Biochemist: The target is large ribosomal subunit protein eL22 from Hamiltosporidium: MSTIAAPKPLNNYEVDCSNLVKDNLLSVSEFLEFMQANMKINRKTNNLTENISLSTSGASLKIENISGVRVNKRYIKYLSNKFLYQKQLRDWVRVVSGGKECYKMEYFNVEKGKDE

The starting design is a 94-residue minibinder: SDYFSLEERRRIARKLKRRMLRIAEEVLREEEPENYEEELREARRKIEEFAEEVVKARFRRRIQRRFIEFNRKLKSEKLAAKLLEAFLEVMREQ

The predicted pose of the binder on its target:
Amino acid sequence: MSTIAAPKPLNNYEVDCSNLVKDNLLSVSEFLEFMQANMKINRKTNNLTENISLSTSGASLKIENISGVRVNKRYIKYLSNKFLYQKQLRDWVRVVSGGKECYKMEYFNVEKGKDE
Amino acid sequence: SDYFSLEERRRIARKLKRRMLRIAEEVLREEEPENYEEELREARRKIEEFAEEVVKARFRRRIQRRFIEFNRKLKSEKLAAKLLEAFLEVMREQ
Repeated sequence: MSTIAAPKPLNNYEVDCSNLVKDNLLSVSEFLEFMQANMKINRKTNNLTENISLSTSGASLKIENISGVRVNKRYIKYLSNKFLYQKQLRDWVRVVSGGKECYKMEYFNVEKGKDE
Repeated sequence: SDYFSLEERRRIARKLKRRMLRIAEEVLREEEPENYEEELREARRKIEEFAEEVVKARFRRRIQRRFIEFNRKLKSEKLAAKLLEAFLEVMREQ
């Protein structure tokens, strides 16, 4: 059976939390709940499920665009940092580019501290 | 500077140890693992080792690093989450 290809969403994103998840510092399900509660589409929070599908895949949060609405990559970084701030982890990790349409949480380099 | 005096580190370690030992007992009692006594003994040993590392670590960031290494070794995700909450609370007070 042939299928008609649907238009692809404009913006799909991923936030890779593997470094923190394996160290028991972060729950991706809690991050997903935060994103569900805080992400705004067209300045409204109550229309998320019609436009965006949020899910977890292993230690990553997946942000999939259903309707083709515009979602800025920087907005994903902003929300990720807001979550880390609420979890009091902003001093431990940074959200950096993990490739095309991807962010990754990486530890701040602590091995450069002084031992005197 | 994120330096702590020896007296401060001893105080922090005692506070962390006291809170973490209580949490470990409570969480493991709720989880009812097959080998409760062994699991509790191992959790207590790891907590006491971590408390000793807190005394040795002069920097705030070194204490955080030792906590990460300690927390990674815990098998119970619920225990790890509650110990993180306690650690963050204690360190915020400093």

Structural biologist: Every structure and binding effect here is computed, not measured.

Biochemist: How would you describe the impact of the binder substitution Q64L?

Structural biologist: Negative, by prediction, so the starting design remains our reference. Leucine, in helix 3, rests against the target's W92 as glutamine does, but the binder's F67 and I68 lose touch with that ring. Its branched shape may fit poorly here.

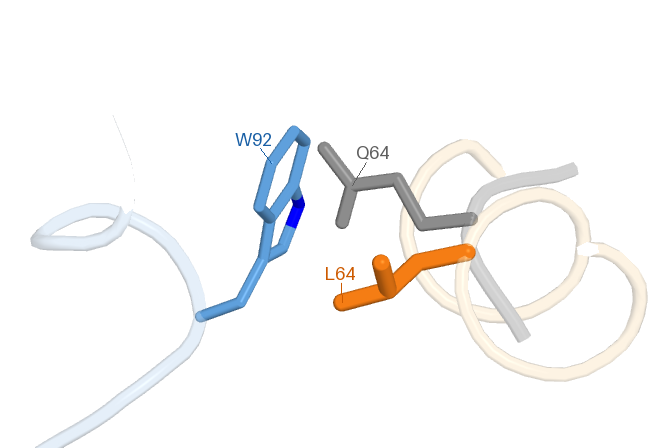
Q64L beside target W92, with the old side chain gray, the new one orange and target residues blue. These views use one predicted model apiece and draw its polar contacts as dashes; the text follows the consensus of the predictions, so the two can differ.

Biochemist: Does L83V cost us anything in binding?

Structural biologist: No, it gains predicted binding and becomes the reference. Neither side chain at this helix 4 position keeps contact with the target. Elsewhere, binder N71 gains a hydrogen bond to the backbone of target D23, while binder R58 loses one to target E116 and binder F59 leaves target K114. The smaller residue may help indirectly, by changing how the helices settle.

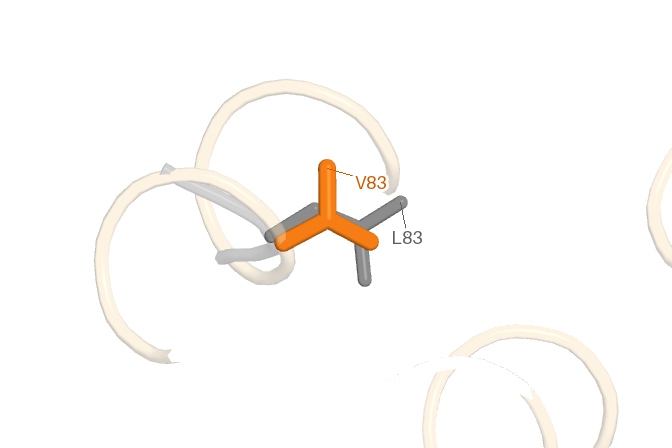
L83V, with no target residue near enough to draw.

Biochemist: True or false: the L74I mutant binds less tightly than the reference.

Structural biologist: False; it is predicted to bind more tightly, so we keep it alongside L83V. In this binder loop, leucine only grazes target N24, whereas isoleucine hydrogen-bonds to it through the main chain. Branching nearer the backbone may favor a loop shape that suits this bond.

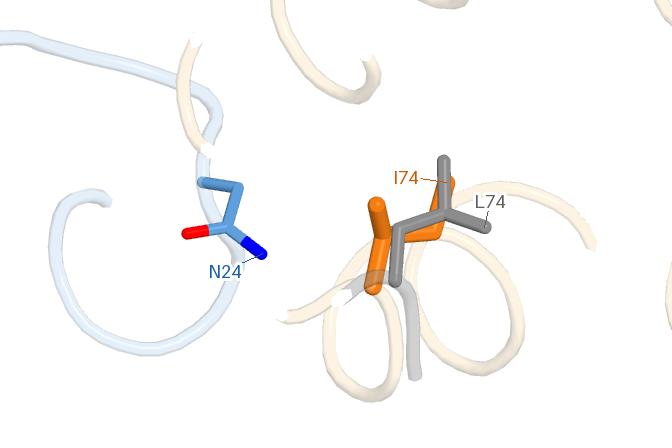
L74I beside target N24.

Biochemist: What is the impact of R62E?

Structural biologist: Negative, the modelling suggests. Arginine in helix 3 brushes target D115, while glutamate makes no lasting contact. A negative charge is plausibly unwelcome near the target's acidic tail.

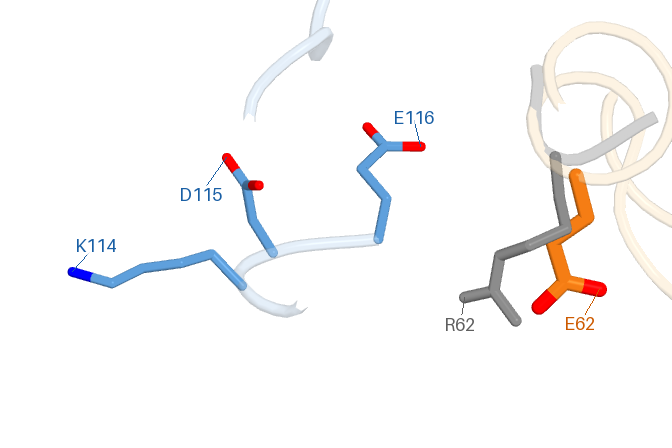
R62E with target K114, D115 and E116.

Biochemist: Does A80N cost us any binding?

Structural biologist: Yes, the predicted loss is large. Alanine in helix 4 sits against target N24. Asparagine keeps that contact and adds a hydrogen bond, but the backbone bond from binder I74 to N24 disappears. The larger side chain probably crowds a snug site.

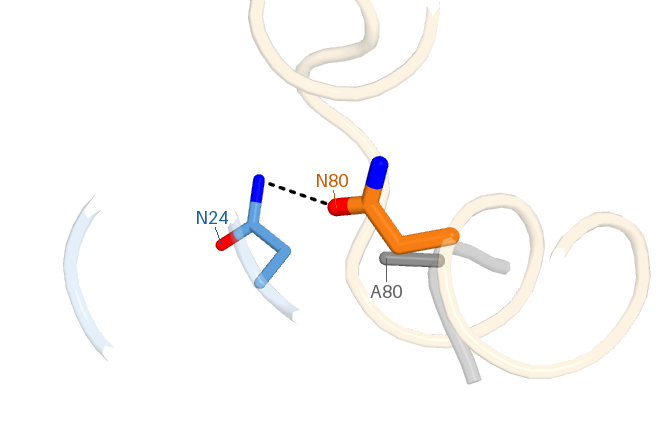
A80N beside target N24.

Biochemist: True or false: S1P weakens binding.

Structural biologist: False; predicted binding is roughly equal, and we keep serine. The binder's first residue has no stable target contact in either form.

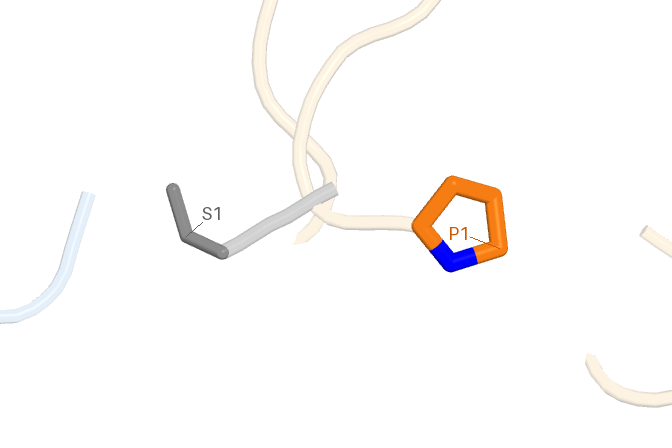
S1P, with the old binder laid onto the new pose and no target residue in range.

Biochemist: How would you describe the effect of F87I?

Structural biologist: Strongly negative, by prediction. Both side chains reach from helix 4 to target W92, so the contacts alone don't explain it. Perhaps a flat aromatic ring fits the tryptophan, or supports the binder's own helices, better than isoleucine can.

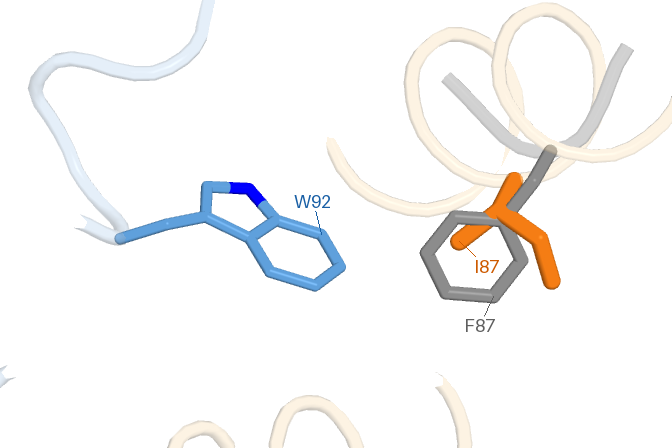
F87I beside target W92.

Biochemist: Is there a binding cost to R72K?

Structural biologist: Yes, binding is expected to weaken. Lysine in helix 3 still touches target D23 but lacks arginine's salt bridge to it. Binder N71 also loses its bond to the D23 backbone, although binder I68 gains contact with target L25. Charge alone seems insufficient; arginine's reach and broad guanidinium group may matter.

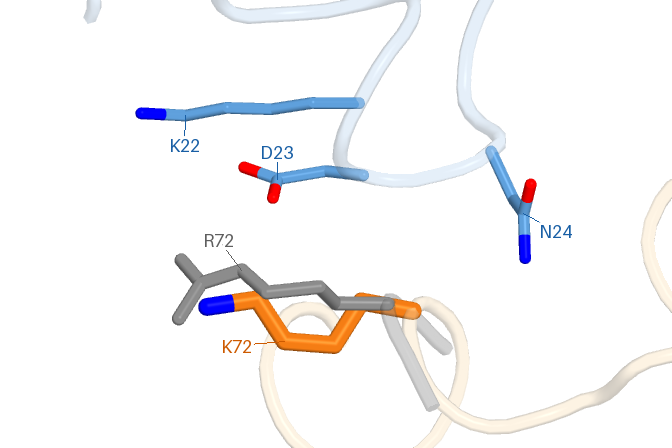
R72K with target K22, D23 and N24.

Biochemist: True or false: the A80R mutant binds less tightly than the reference.

Structural biologist: True, far less tightly in the prediction. No reliable bound arrangement emerges, so I can't describe new contacts. As with asparagine, I suspect there is too little room where alanine meets target N24.

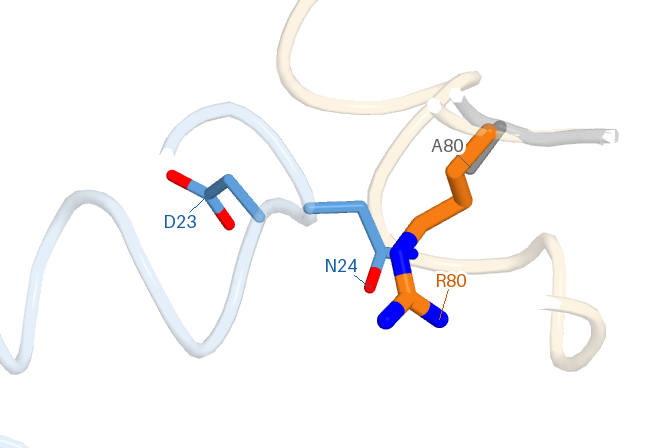
A80R laid onto the earlier design's pose, with target D23 and N24.

Biochemist: What impact does E85D have?

Structural biologist: Negligible, as modelled, so glutamate stays. The substitution shortens a helix 4 side chain that doesn't engage the target and preserves its charge. Binder R65 picks up contact with target E111, without evident benefit.

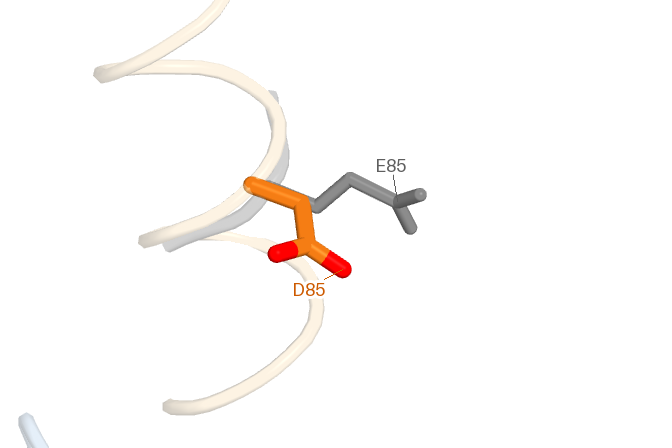
E85D, with no target residue close enough to show.

Biochemist: Does F59W cost us anything?

Structural biologist: No cost; predicted binding holds, and the reference is unchanged. Phenylalanine in this loop has no persistent target contact in the reference, and the larger tryptophan only skims target D115.

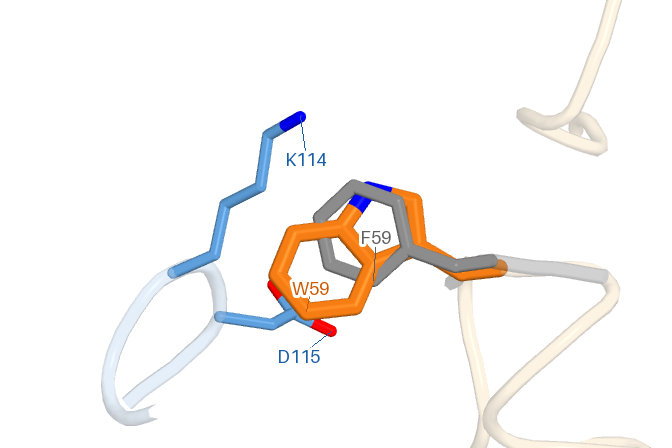
F59W with target K114 and D115.

Biochemist: True or false: S1H loosens binding.

Structural biologist: False; computed binding is about the same, so serine stays again. Like serine and proline, histidine at the binder's N-terminus finds no regular partner on the target.

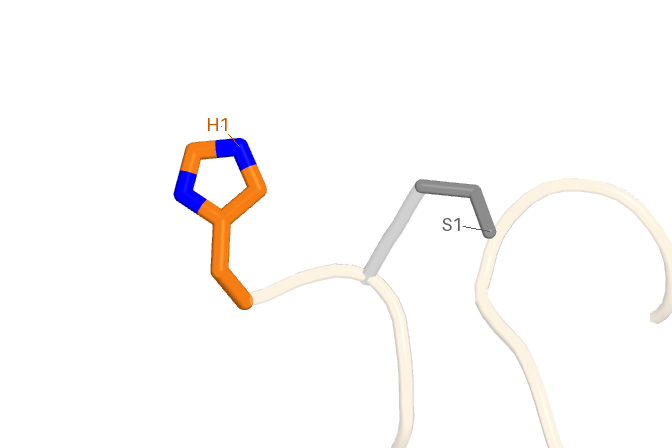
S1H, with the old binder laid onto the new pose and no target residue nearby.

Biochemist: How would you describe the impact of N71R?

Structural biologist: Very negative, the prediction says. From helix 3, asparagine hydrogen-bonds to the backbone of target D23 and N24, and its own backbone also bonds to N24. With arginine, the binder can't be placed with confidence. A long, charged side chain probably cannot reproduce that close-range network.

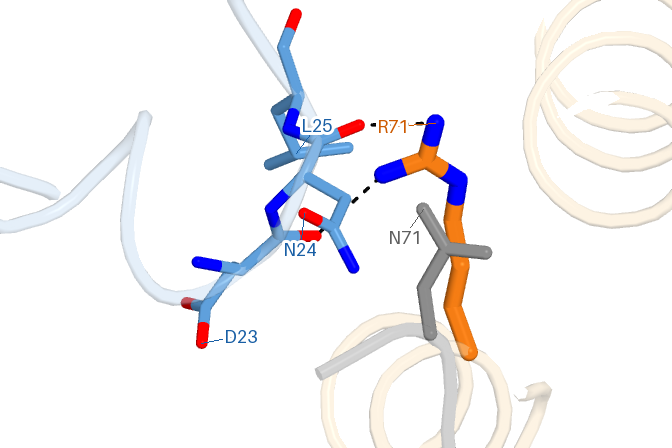
N71R with target D23, N24 and L25.

Biochemist: Do we lose any binding with F59V?

Structural biologist: No, binding is expected to hold, and we keep phenylalanine. Neither residue holds on to the target. Since both valine and tryptophan are tolerated, size seems to matter little at this loop position.

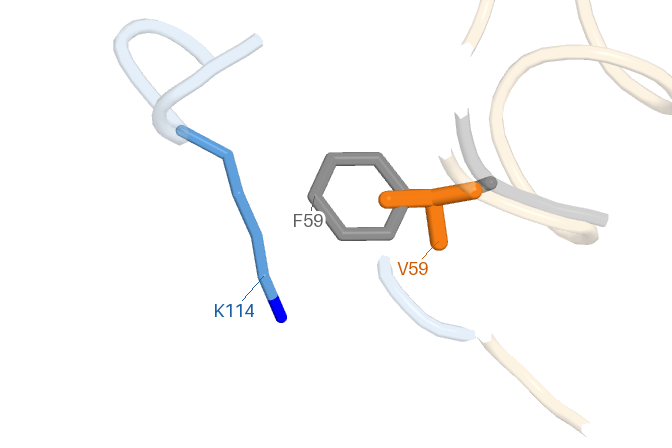
F59V with target K114.

Biochemist: True or false: the M20I mutant binds less tightly.

Structural biologist: False; modelled binding is roughly equal, and the reference stands. Neither residue engages the target from helix 1, and the binder appears to accept one hydrophobic side chain for another there.

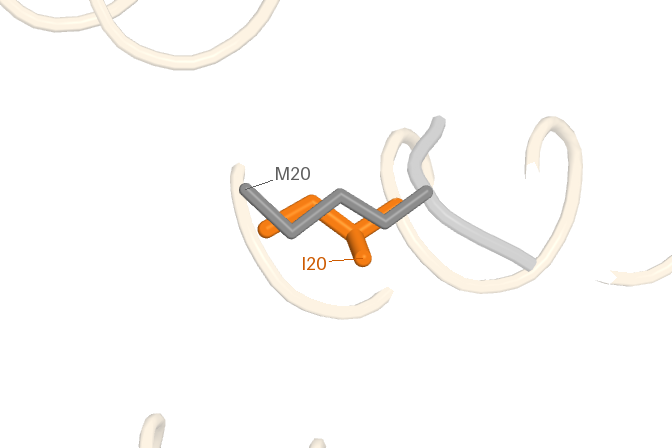
M20I, with no target residue within drawing range.

Biochemist: What is the effect of N71Q on binding?

Structural biologist: Strongly negative, as computed. No trustworthy complex emerges, even though glutamine keeps the amide and adds just one methylene. Together with the arginine result, that suggests bonding to the backbone of target D23 and N24 depends on asparagine's short reach.

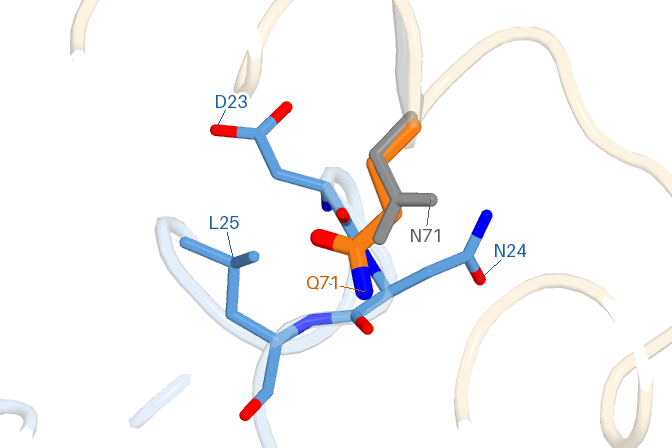
N71Q laid onto the earlier design's pose, with target D23, N24 and L25.

Biochemist: Does Q64M cost us anything in binding?

Structural biologist: No, it gains predicted binding and becomes the reference. Methionine keeps glutamine's contact with target W92 and also reaches target V110, and the binder shifts position. Its R60 now forms a salt bridge with target D91 and lies against W92, while its R61 makes a main-chain hydrogen bond with the backbone of target E111. Binder F67, I68 and F87 all let go of W92.

Q64L loses two of those same contacts, so their loss alone is unlikely to explain its result. A flexible, unbranched side chain may span W92 and V110 in a way leucine cannot.

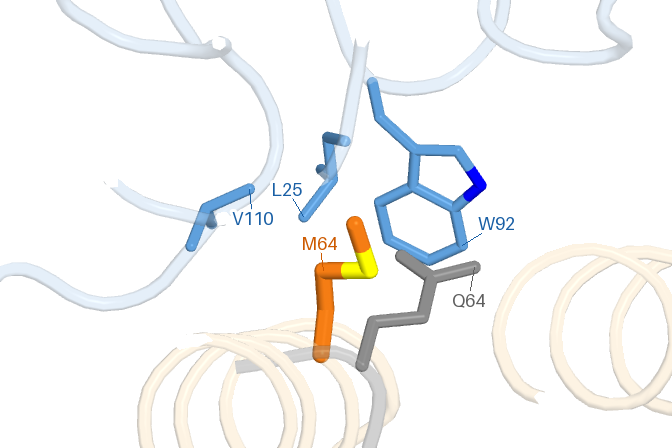
Q64M with target L25, W92 and V110.

Biochemist: Which design is best overall?

Structural biologist: Q64M/L74I/L83V, which is predicted to bind far better than the starting design: SDYFSLEERRRIARKLKRRMLRIAEEVLREEEPENYEEELREARRKIEEFAEEVVKARFRRRIMRRFIEFNRKIKSEKLAAKVLEAFLEVMREQ

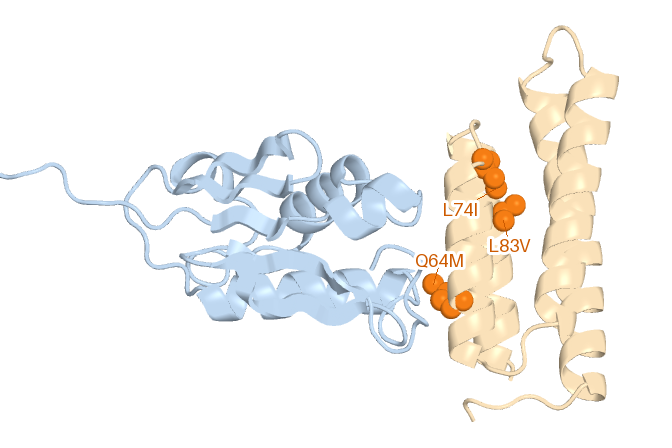
The final complex, with the target pale blue, the binder pale orange and side chains that differ from the start as orange spheres.

Biochemist: So what does this target want from a binder?

Structural biologist: The predictions favor a close fit around target D23, N24 and L25. On the binder, that means asparagine at 71 for backbone hydrogen bonds, arginine at 72 for the salt bridge, isoleucine at 74 with its main chain bonded to N24, and a small alanine at 80. Binder L84 covers L25, though no mutant tests it, and valine at 83 seems to help indirectly.

Around target W92 and V110, they favor methionine at binder position 64. Nearby, the binder's R60, R62 and R65 pair with the target's D91, E111 and E116, respectively. Phenylalanine is preferred to isoleucine at binder position 87, although that comparison precedes the shift that takes it off W92.

The substitutions tried at binder positions 1, 20, 59 and 85 make little predicted difference. What the predictions argue against is bulk at 80, a longer side chain at 71, lysine at 72, leucine at 64 and a negative charge at 62.